# Editing a nanobody against a Porphyromonas prolyl isomerase

A tryptophan sits on a helix of this target, the largest of a cluster of aromatic residues bordered by more polar loops. The protein is a peptidyl-prolyl cis-trans isomerase from Porphyromonas, and the binder modelled against it was a nanobody (VHH). All structures and binding effects here were computed, and experiments would be needed to confirm them.

Target sequence: MKLYRTLSAAALLLAAVHTHSWAQTATTTEGKKVTAEQASYALGTMVGRSIEETLKGAPGGKNLDKAIILKSITEYFSGNSQLSPEDAGNQLNSYFETAQKAEAEARKAEGEKFLAENAKKKGVKVTESGLQYKILVEGKGIKPTVEDTVQVHYRGRLIDGTEFDSSYSHGEPIKFSPLQVIPGWTEGLCLLRKGTKAELYIPASLAYGDRGAGNKIPPHSVLIFEIEMLDVIKGEPIPVSDISKVDDKGAAPKADSKEAKATSKTKLKKK

Starting nanobody: QVQLVESGGGLVQPGRSLRLSCAASGYTKLFAYMAWYRQAPGKQRELVASIASPDSTDYADSVKGRFTISRDNGKNTVYLQMNSLKPEDTAVYYCNVILLDYWGQGTQVTVSS

Predicted complex (target, then binder):
Amino acid sequence: MKLYRTLSAAALLLAAVHTHSWAQTATTTEGKKVTAEQASYALGTMVGRSIEETLKGAPGGKNLDKAIILKSITEYFSGNSQLSPEDAGNQLNSYFETAQKAEAEARKAEGEKFLAENAKKKGVKVTESGLQYKILVEGKGIKPTVEDTVQVHYRGRLIDGTEFDSSYSHGEPIKFSPLQVIPGWTEGLCLLRKGTKAELYIPASLAYGDRGAGNKIPPHSVLIFEIEMLDVIKGEPIPVSDISKVDDKGAAPKADSKEAKATSKTKLKKK
Amino acid sequence: QVQLVESGGGLVQPGRSLRLSCAASGYTKLFAYMAWYRQAPGKQRELVASIASPDSTDYADSVKGRFTISRDNGKNTVYLQMNSLKPEDTAVYYCNVILLDYWGQGTQVTVSS
């Protein structure tokens, strides 16, 4: 939808209308009148630039043939157009939708390949969910549970190295609940002791999936986060008298994962 | 627990302006990657504007030149200035912190005579 309106005949015409004030400026610079012939050439130049800039951003735009575009413009002015403006717009939308879909499938395949190769690298661990991580500096503090508050520095990038987010850019770490982030962070942060520096390699299914997020995270993106676990602030426990200790004198060892218990308690508190 | 509260919506005539605010509270600061989305009746939610890093902004083509996203880190608030409003801008507007998988309740914007 967005690309259709950007490349529609109406969008190209609006770009040409904006050049009207530009032509008037040209006459005042040299004190000579700009002829209609000169203005016509200038208008064509500005339209050509607008078409090129638009196509650079469109999926499949590199594959469009500028000679055919010129031919169709000529035919339109001659009354010999092969397509109505409506049919042309529909065809163009269909082309861009198909190209966008192909780009998304390619990104999905590239992400799957990245994760398969990354899982084999030294130090990389893979959890049952498919989350991958690598400890760069092992911390000595406690591990957070989902009931706790964590404070981290982070840098997020795509597999091609493009950074989309960073707490370092603002000079301050962030504090939050592990339950209020993407699933790959919820799981991944609870693996990291206070003082740890790590990388998380997050499949799209544990992040933003088929839809992506914002303008910087396309559909099917695998995300790479560098994380510094700066602090773990203990959360307030749920009273145990009603939940975990009813006649449990010989209960399972207290080595039960606090993460599992905290996850259950936090899900109940999350509304 | 982070809470996001959108405000500033309302009924306005075409050509007028509105300023939406998204105030955050809790343990998270709003200087991370943030976005405004909107959802018109019967349509999918769409990205309107985003802000990341100190100065990195981006806009949907349909609002470029009319809308401006900004933030005030001291007030933990993100703004969407909406100028030259059109009936096509009618929607519920949602604030979203990208890294935090959390959304506000939204604020209704209606552009009509």

Residues are numbered sequentially along each chain, not by an antibody scheme. Each design carried one edit to the parent sequence, meaning the best sequence found up to that point, and was compared with it.

In the starting model, that tryptophan, Trp185, met Leu99 of the nanobody's third binding loop, CDR3. CDR1 lay beside target residues 170 to 175, while CDR2 and parts of the framework faced the target loop around Asn215.

## L99R in CDR3

L99R was predicted to be very harmful. The binder's Leu99 had rested against the target's Tyr154, Trp185 and Phe225, whereas the arginine variant could not be placed reliably on the target. Arginine is long and charged, and burying it among those rings without an acidic partner was probably costly.

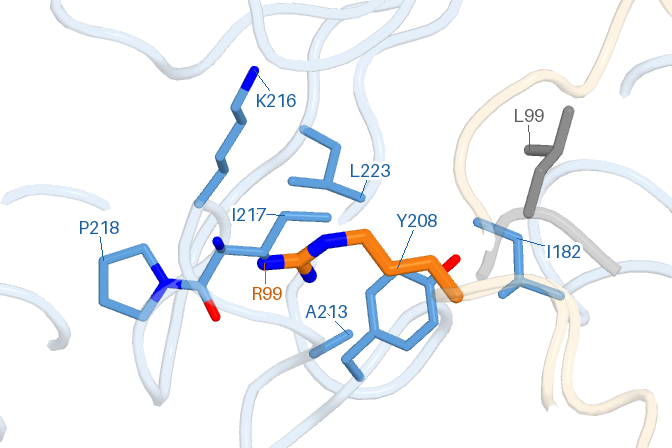
L99R laid onto the parent's pose near target Ile182, Tyr208 and Ile217, with the old side chain gray, the new one orange and target residues blue. In every panel, a dashed line is a polar contact in that particular model; the text counts only contacts that most of the models share.

## S56R in CDR2

The S56R design scored far below the parent sequence. The binder's Ser56 had only grazed the target's Lys216, yet with arginine there the binding mode became uncertain. A large positive side chain beside a lysine may have brought both repulsion and crowding.

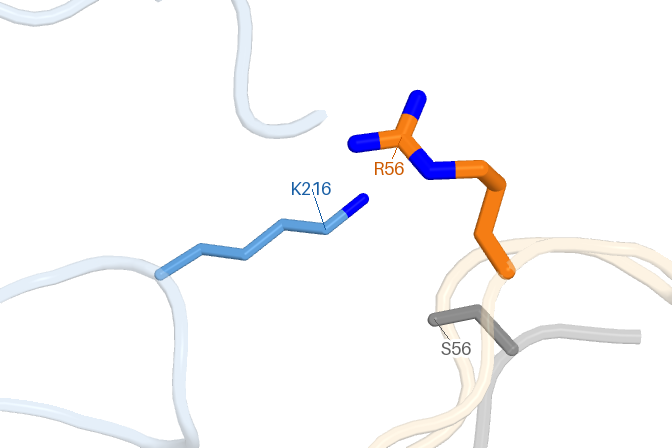
S56R beside target Lys216.

## A52I in CDR2

The calculation strongly disfavored A52I. The binder's Ala52 had lain just within reach of the target's Phe164 and Lys216, and isoleucine gave no dependable model of the complex. A light contact can look like room to grow, but this gap may have been too narrow for a branched side chain.

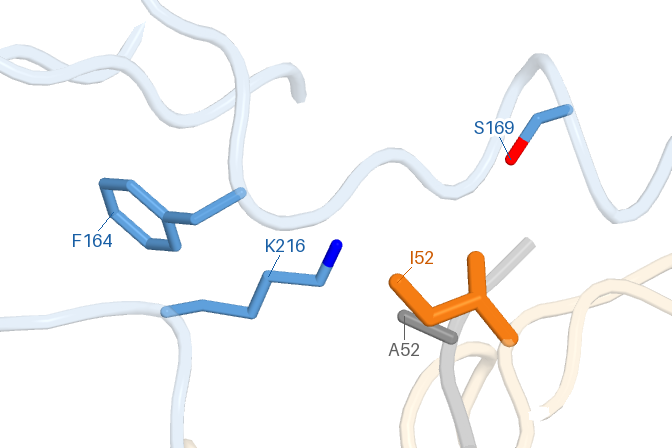
A52I with target Phe164, Ser169 and Lys216.

## L99D in CDR3

L99D ranked far worse than the parent sequence. In place of the binder leucine's contacts with target Tyr154, Trp185 and Phe225, there was no trustworthy arrangement to inspect. Aspartate is short and negative where arginine is long and positive, so the two results together suggested a pocket that resisted charge of either sign.

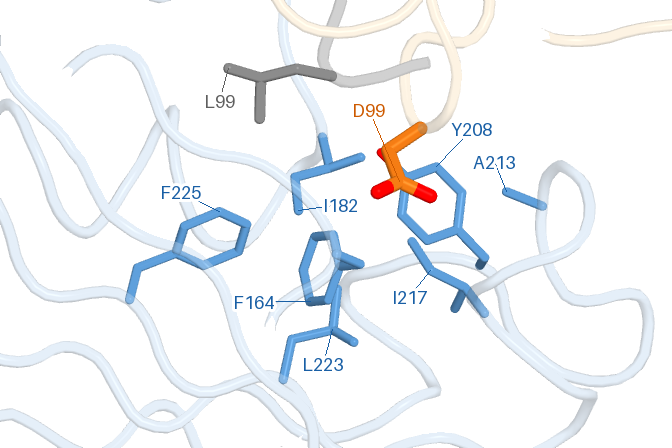
L99D laid onto the parent's pose, with target residues including Phe164, Ile182 and Phe225.

## F31H in CDR1

F31H was predicted to be harmless, ranking about level with the parent sequence. The binder's Phe31 had touched the target's His170 and Ile174 and made a backbone hydrogen bond to His170. Histidine kept both interactions with His170 but lost Ile174 as the nanobody repositioned. Another flat ring apparently served about as well, but with no gain the edit was not kept.

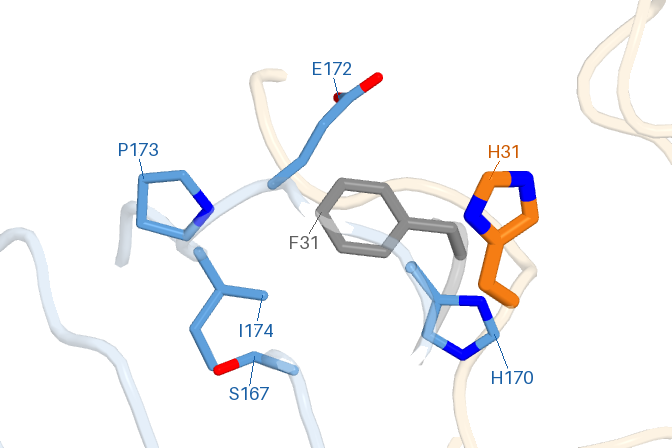
F31H near target His170, Glu172 and Ile174.

## T28K in CDR1

T28K scored below the parent sequence. The binder's Thr28 had brushed the target's Lys175, while the new lysine found no lasting partner and the nanobody sat differently. Repulsion between the two lysines was a plausible cause.

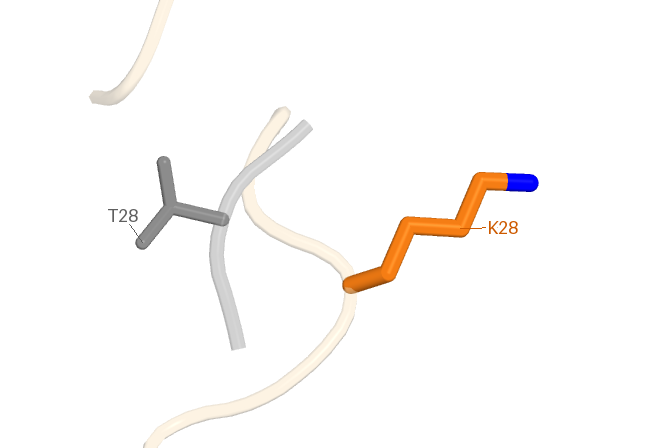
T28K with the old binder laid onto the new pose and no target residue close enough to be drawn.

## K29I in CDR1

K29I was predicted to destabilize the complex severely. The binder's Lys29 had formed a salt bridge with the target's Glu172, and with isoleucine the calculation could not settle on a placement. The edit removed a charge and also put a branched, hydrophobic group next to the backbone, so this design alone could not show which mattered.

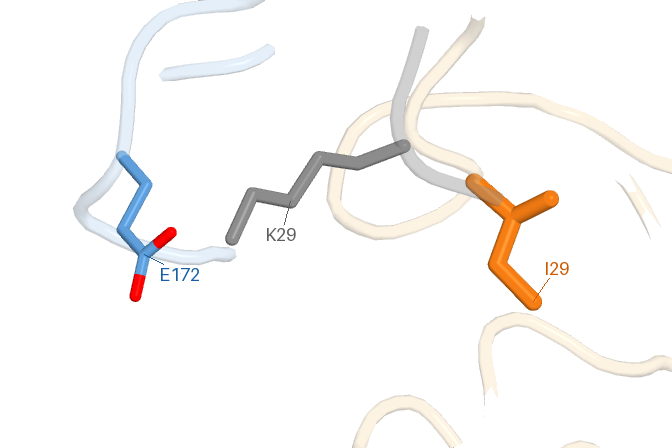
K29I laid onto the parent's pose beside target Glu172.

## K29G in CDR1

K29G ranked better and became the new parent sequence. Glycine also gave up the salt bridge, making only faint contact with the target's Glu172, Pro173 and Ile174. The nanobody moved, bringing its Leu30 against target His170 and taking its Leu100 away from target Gln180.

The salt bridge was therefore dispensable, and its loss alone could not explain the isoleucine result. More likely, glycine's small size and backbone freedom let CDR1 settle in a way that isoleucine obstructed.

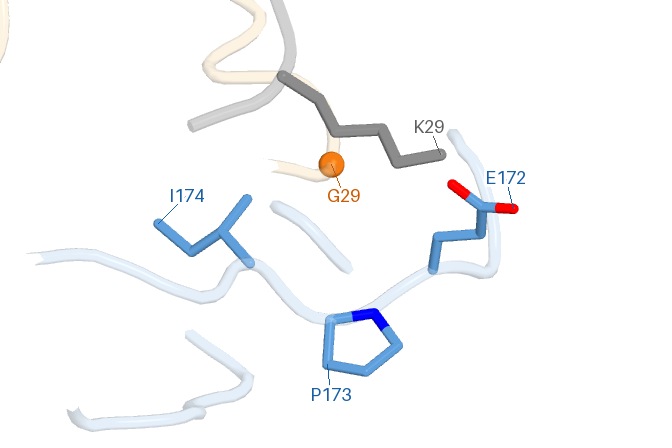
K29G alongside target Glu172, Pro173 and Ile174.

## S50K in CDR2

S50K was heavily disfavored by the calculation. The binder's Ser50 had hydrogen-bonded to the target's Asn215, but the lysine variant yielded no convincing complex. The added positive charge may have been poorly suited to a target loop that already carried Lys216.

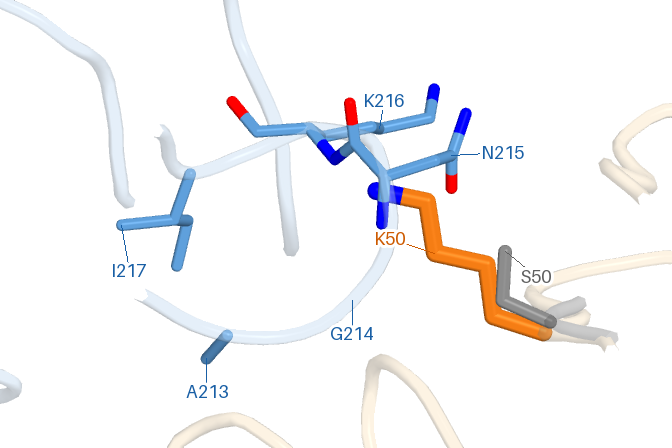
S50K laid onto the parent's pose near target Gly214, Asn215 and Lys216.

## I98M in CDR3

I98M scored far below the parent sequence. The binder's Ile98 had fitted against target Tyr208 and Ala213, with a backbone hydrogen bond to Tyr208. Methionine lost these and reached the target's Phe164 and Ile217 instead.

In the altered pose, binder Phe31 also parted from target Phe176, and binder Tyr33 from target Phe164 and Asp165. Both residues at position 98 were hydrophobic, so the compact, branched shape of isoleucine probably helped keep the wider interface aligned.

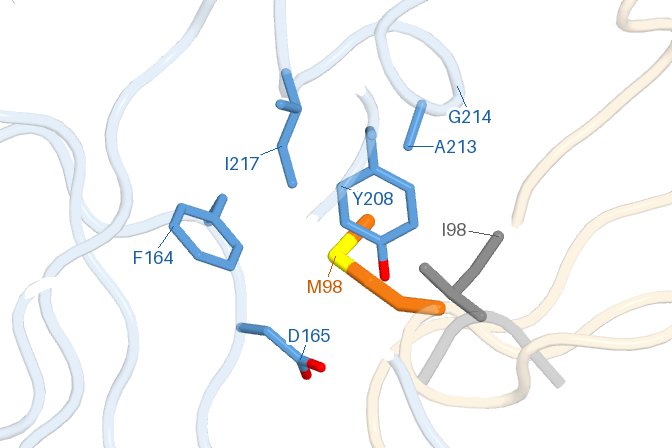
I98M among target residues including Phe164, Tyr208, Ala213 and Ile217.

## L99W in CDR3

L99W was predicted to be very harmful. In this parent, the binder's Leu99 nestled among target Tyr154, Ile182, Trp185 and Phe225, and its backbone hydrogen-bonded to that of Ile182. With tryptophan, no reliable binding mode emerged. The bulky ring was probably too large, which suggested that the pocket selected for size as well as nonpolar character.

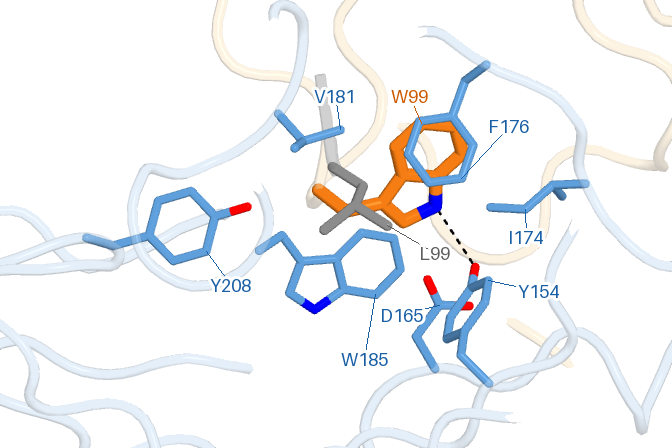
L99W with target residues including Tyr154, Phe176, Trp185 and Tyr208.

## T28Q in CDR1

T28Q was predicted to be helpful and joined K29G in the parent sequence. By this stage, the binder's Thr28 made a backbone-to-backbone hydrogen bond with the target's Lys175. Glutamine preserved it and added packing against the same residue.

A long, neutral side chain could presumably lie beside Lys175 without the repulsion a lysine would meet. T28K had been tested before K29G, however, so the two edits were not strictly comparable.

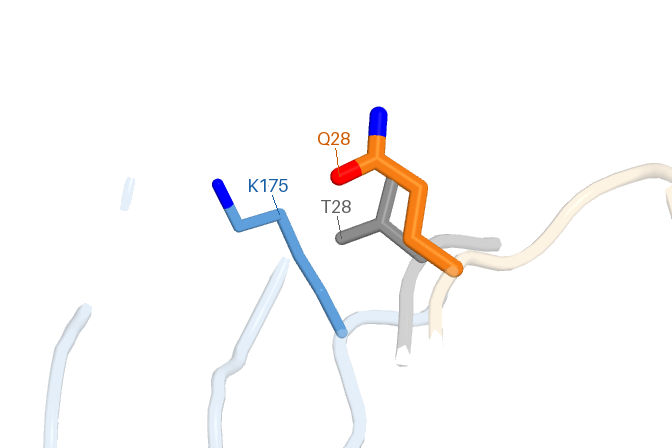
T28Q next to target Lys175.

## D58T in CDR2

D58T ranked far worse than the parent sequence. The binder's Asp58 had both touched and hydrogen-bonded to the target's Asn215, and the threonine variant had no well-defined position on the target. Threonine can form hydrogen bonds too, so the carboxylate's geometry or its negative charge may have been what counted.

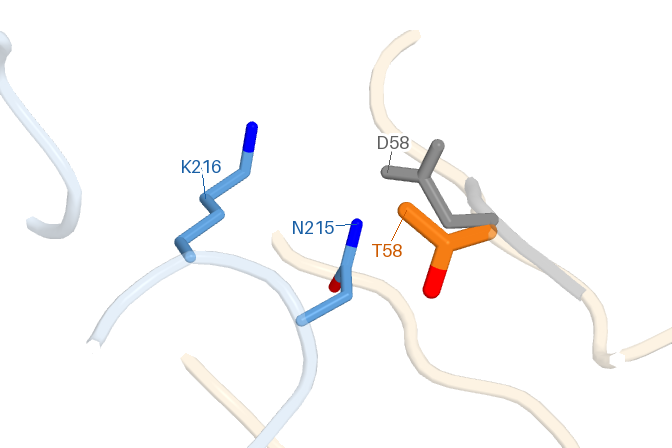
D58T laid onto the parent's pose near target Asn215 and Lys216.

## S50E in CDR2

S50E was predicted to stabilize the complex and was kept. Where the binder's Ser50 had simply hydrogen-bonded to target Asn215, glutamate bonded to that residue's backbone and also lay against it. The nanobody adjusted, so that its Arg71 regained a hydrogen bond to target His170, while its Asp58 lost its packing against Asn215.

Since lysine had fared so poorly here, length alone seemed an unlikely explanation. A carboxylate can accept a hydrogen bond from a backbone amide, which lysine cannot, and its charge may have suited the surroundings of target Lys216.

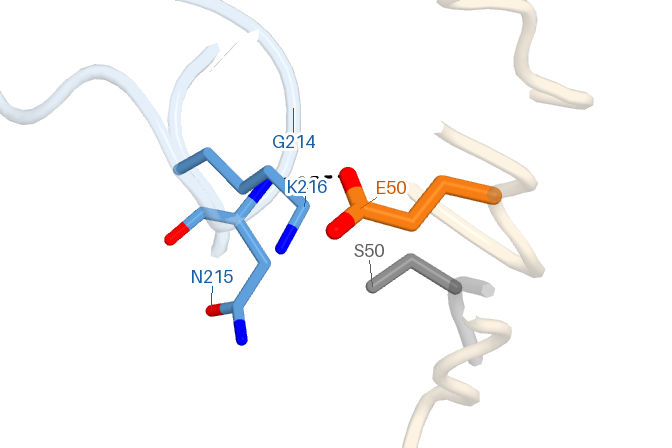
S50E with target Gly214, Asn215 and Lys216.

## The resulting nanobody

The best design combined K29G, T28Q and S50E. It ranked far better than the starting nanobody, and its interface was predicted with confidence.

Final nanobody: QVQLVESGGGLVQPGRSLRLSCAASGYQGLFAYMAWYRQAPGKQRELVAEIASPDSTDYADSVKGRFTISRDNGKNTVYLQMNSLKPEDTAVYYCNVILLDYWGQGTQVTVSS

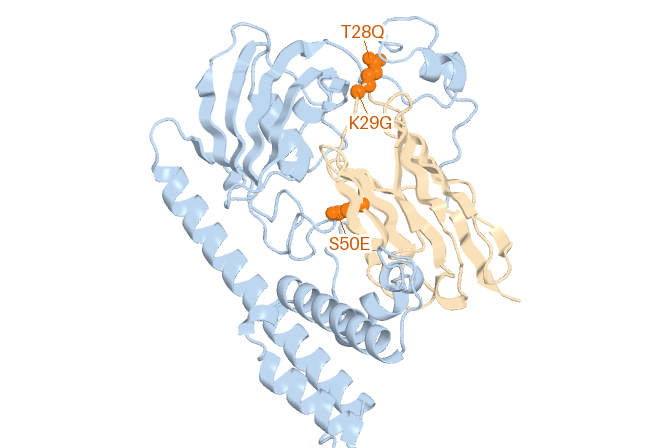
The whole final complex, with the target pale blue, the binder pale orange and the side chains that differ from the start shown as orange spheres.

## What this target wants from a binder

At the core, the predictions favored hydrophobic side chains of a particular shape. Binder Leu99 filled the pocket formed by target Tyr154, Ile182, Trp185 and Phe225, while binder Ile98 sat against target Tyr208 and Ala213. Charge or a bulky ring at 99, and methionine at 98, were strongly disfavored.

In CDR1, the calculation preferred neutral glutamine at 28, beside target Lys175, and glycine at 29 over either lysine or isoleucine. Position 31 accepted phenylalanine or histidine in the starting background. Binder Tyr33 made extensive contacts around target Lys216, although no edit tested it.

Facing target Asn215 and Lys216, the predictions favored acidic hydrogen-bond acceptors, Glu50 and Asp58, the latter also pairing with target Arg5 in the final model. They favored keeping Ala52 and Ser56 small, and avoiding positive side chains at binder positions 28, 50 and 56, all of which lay near a target lysine.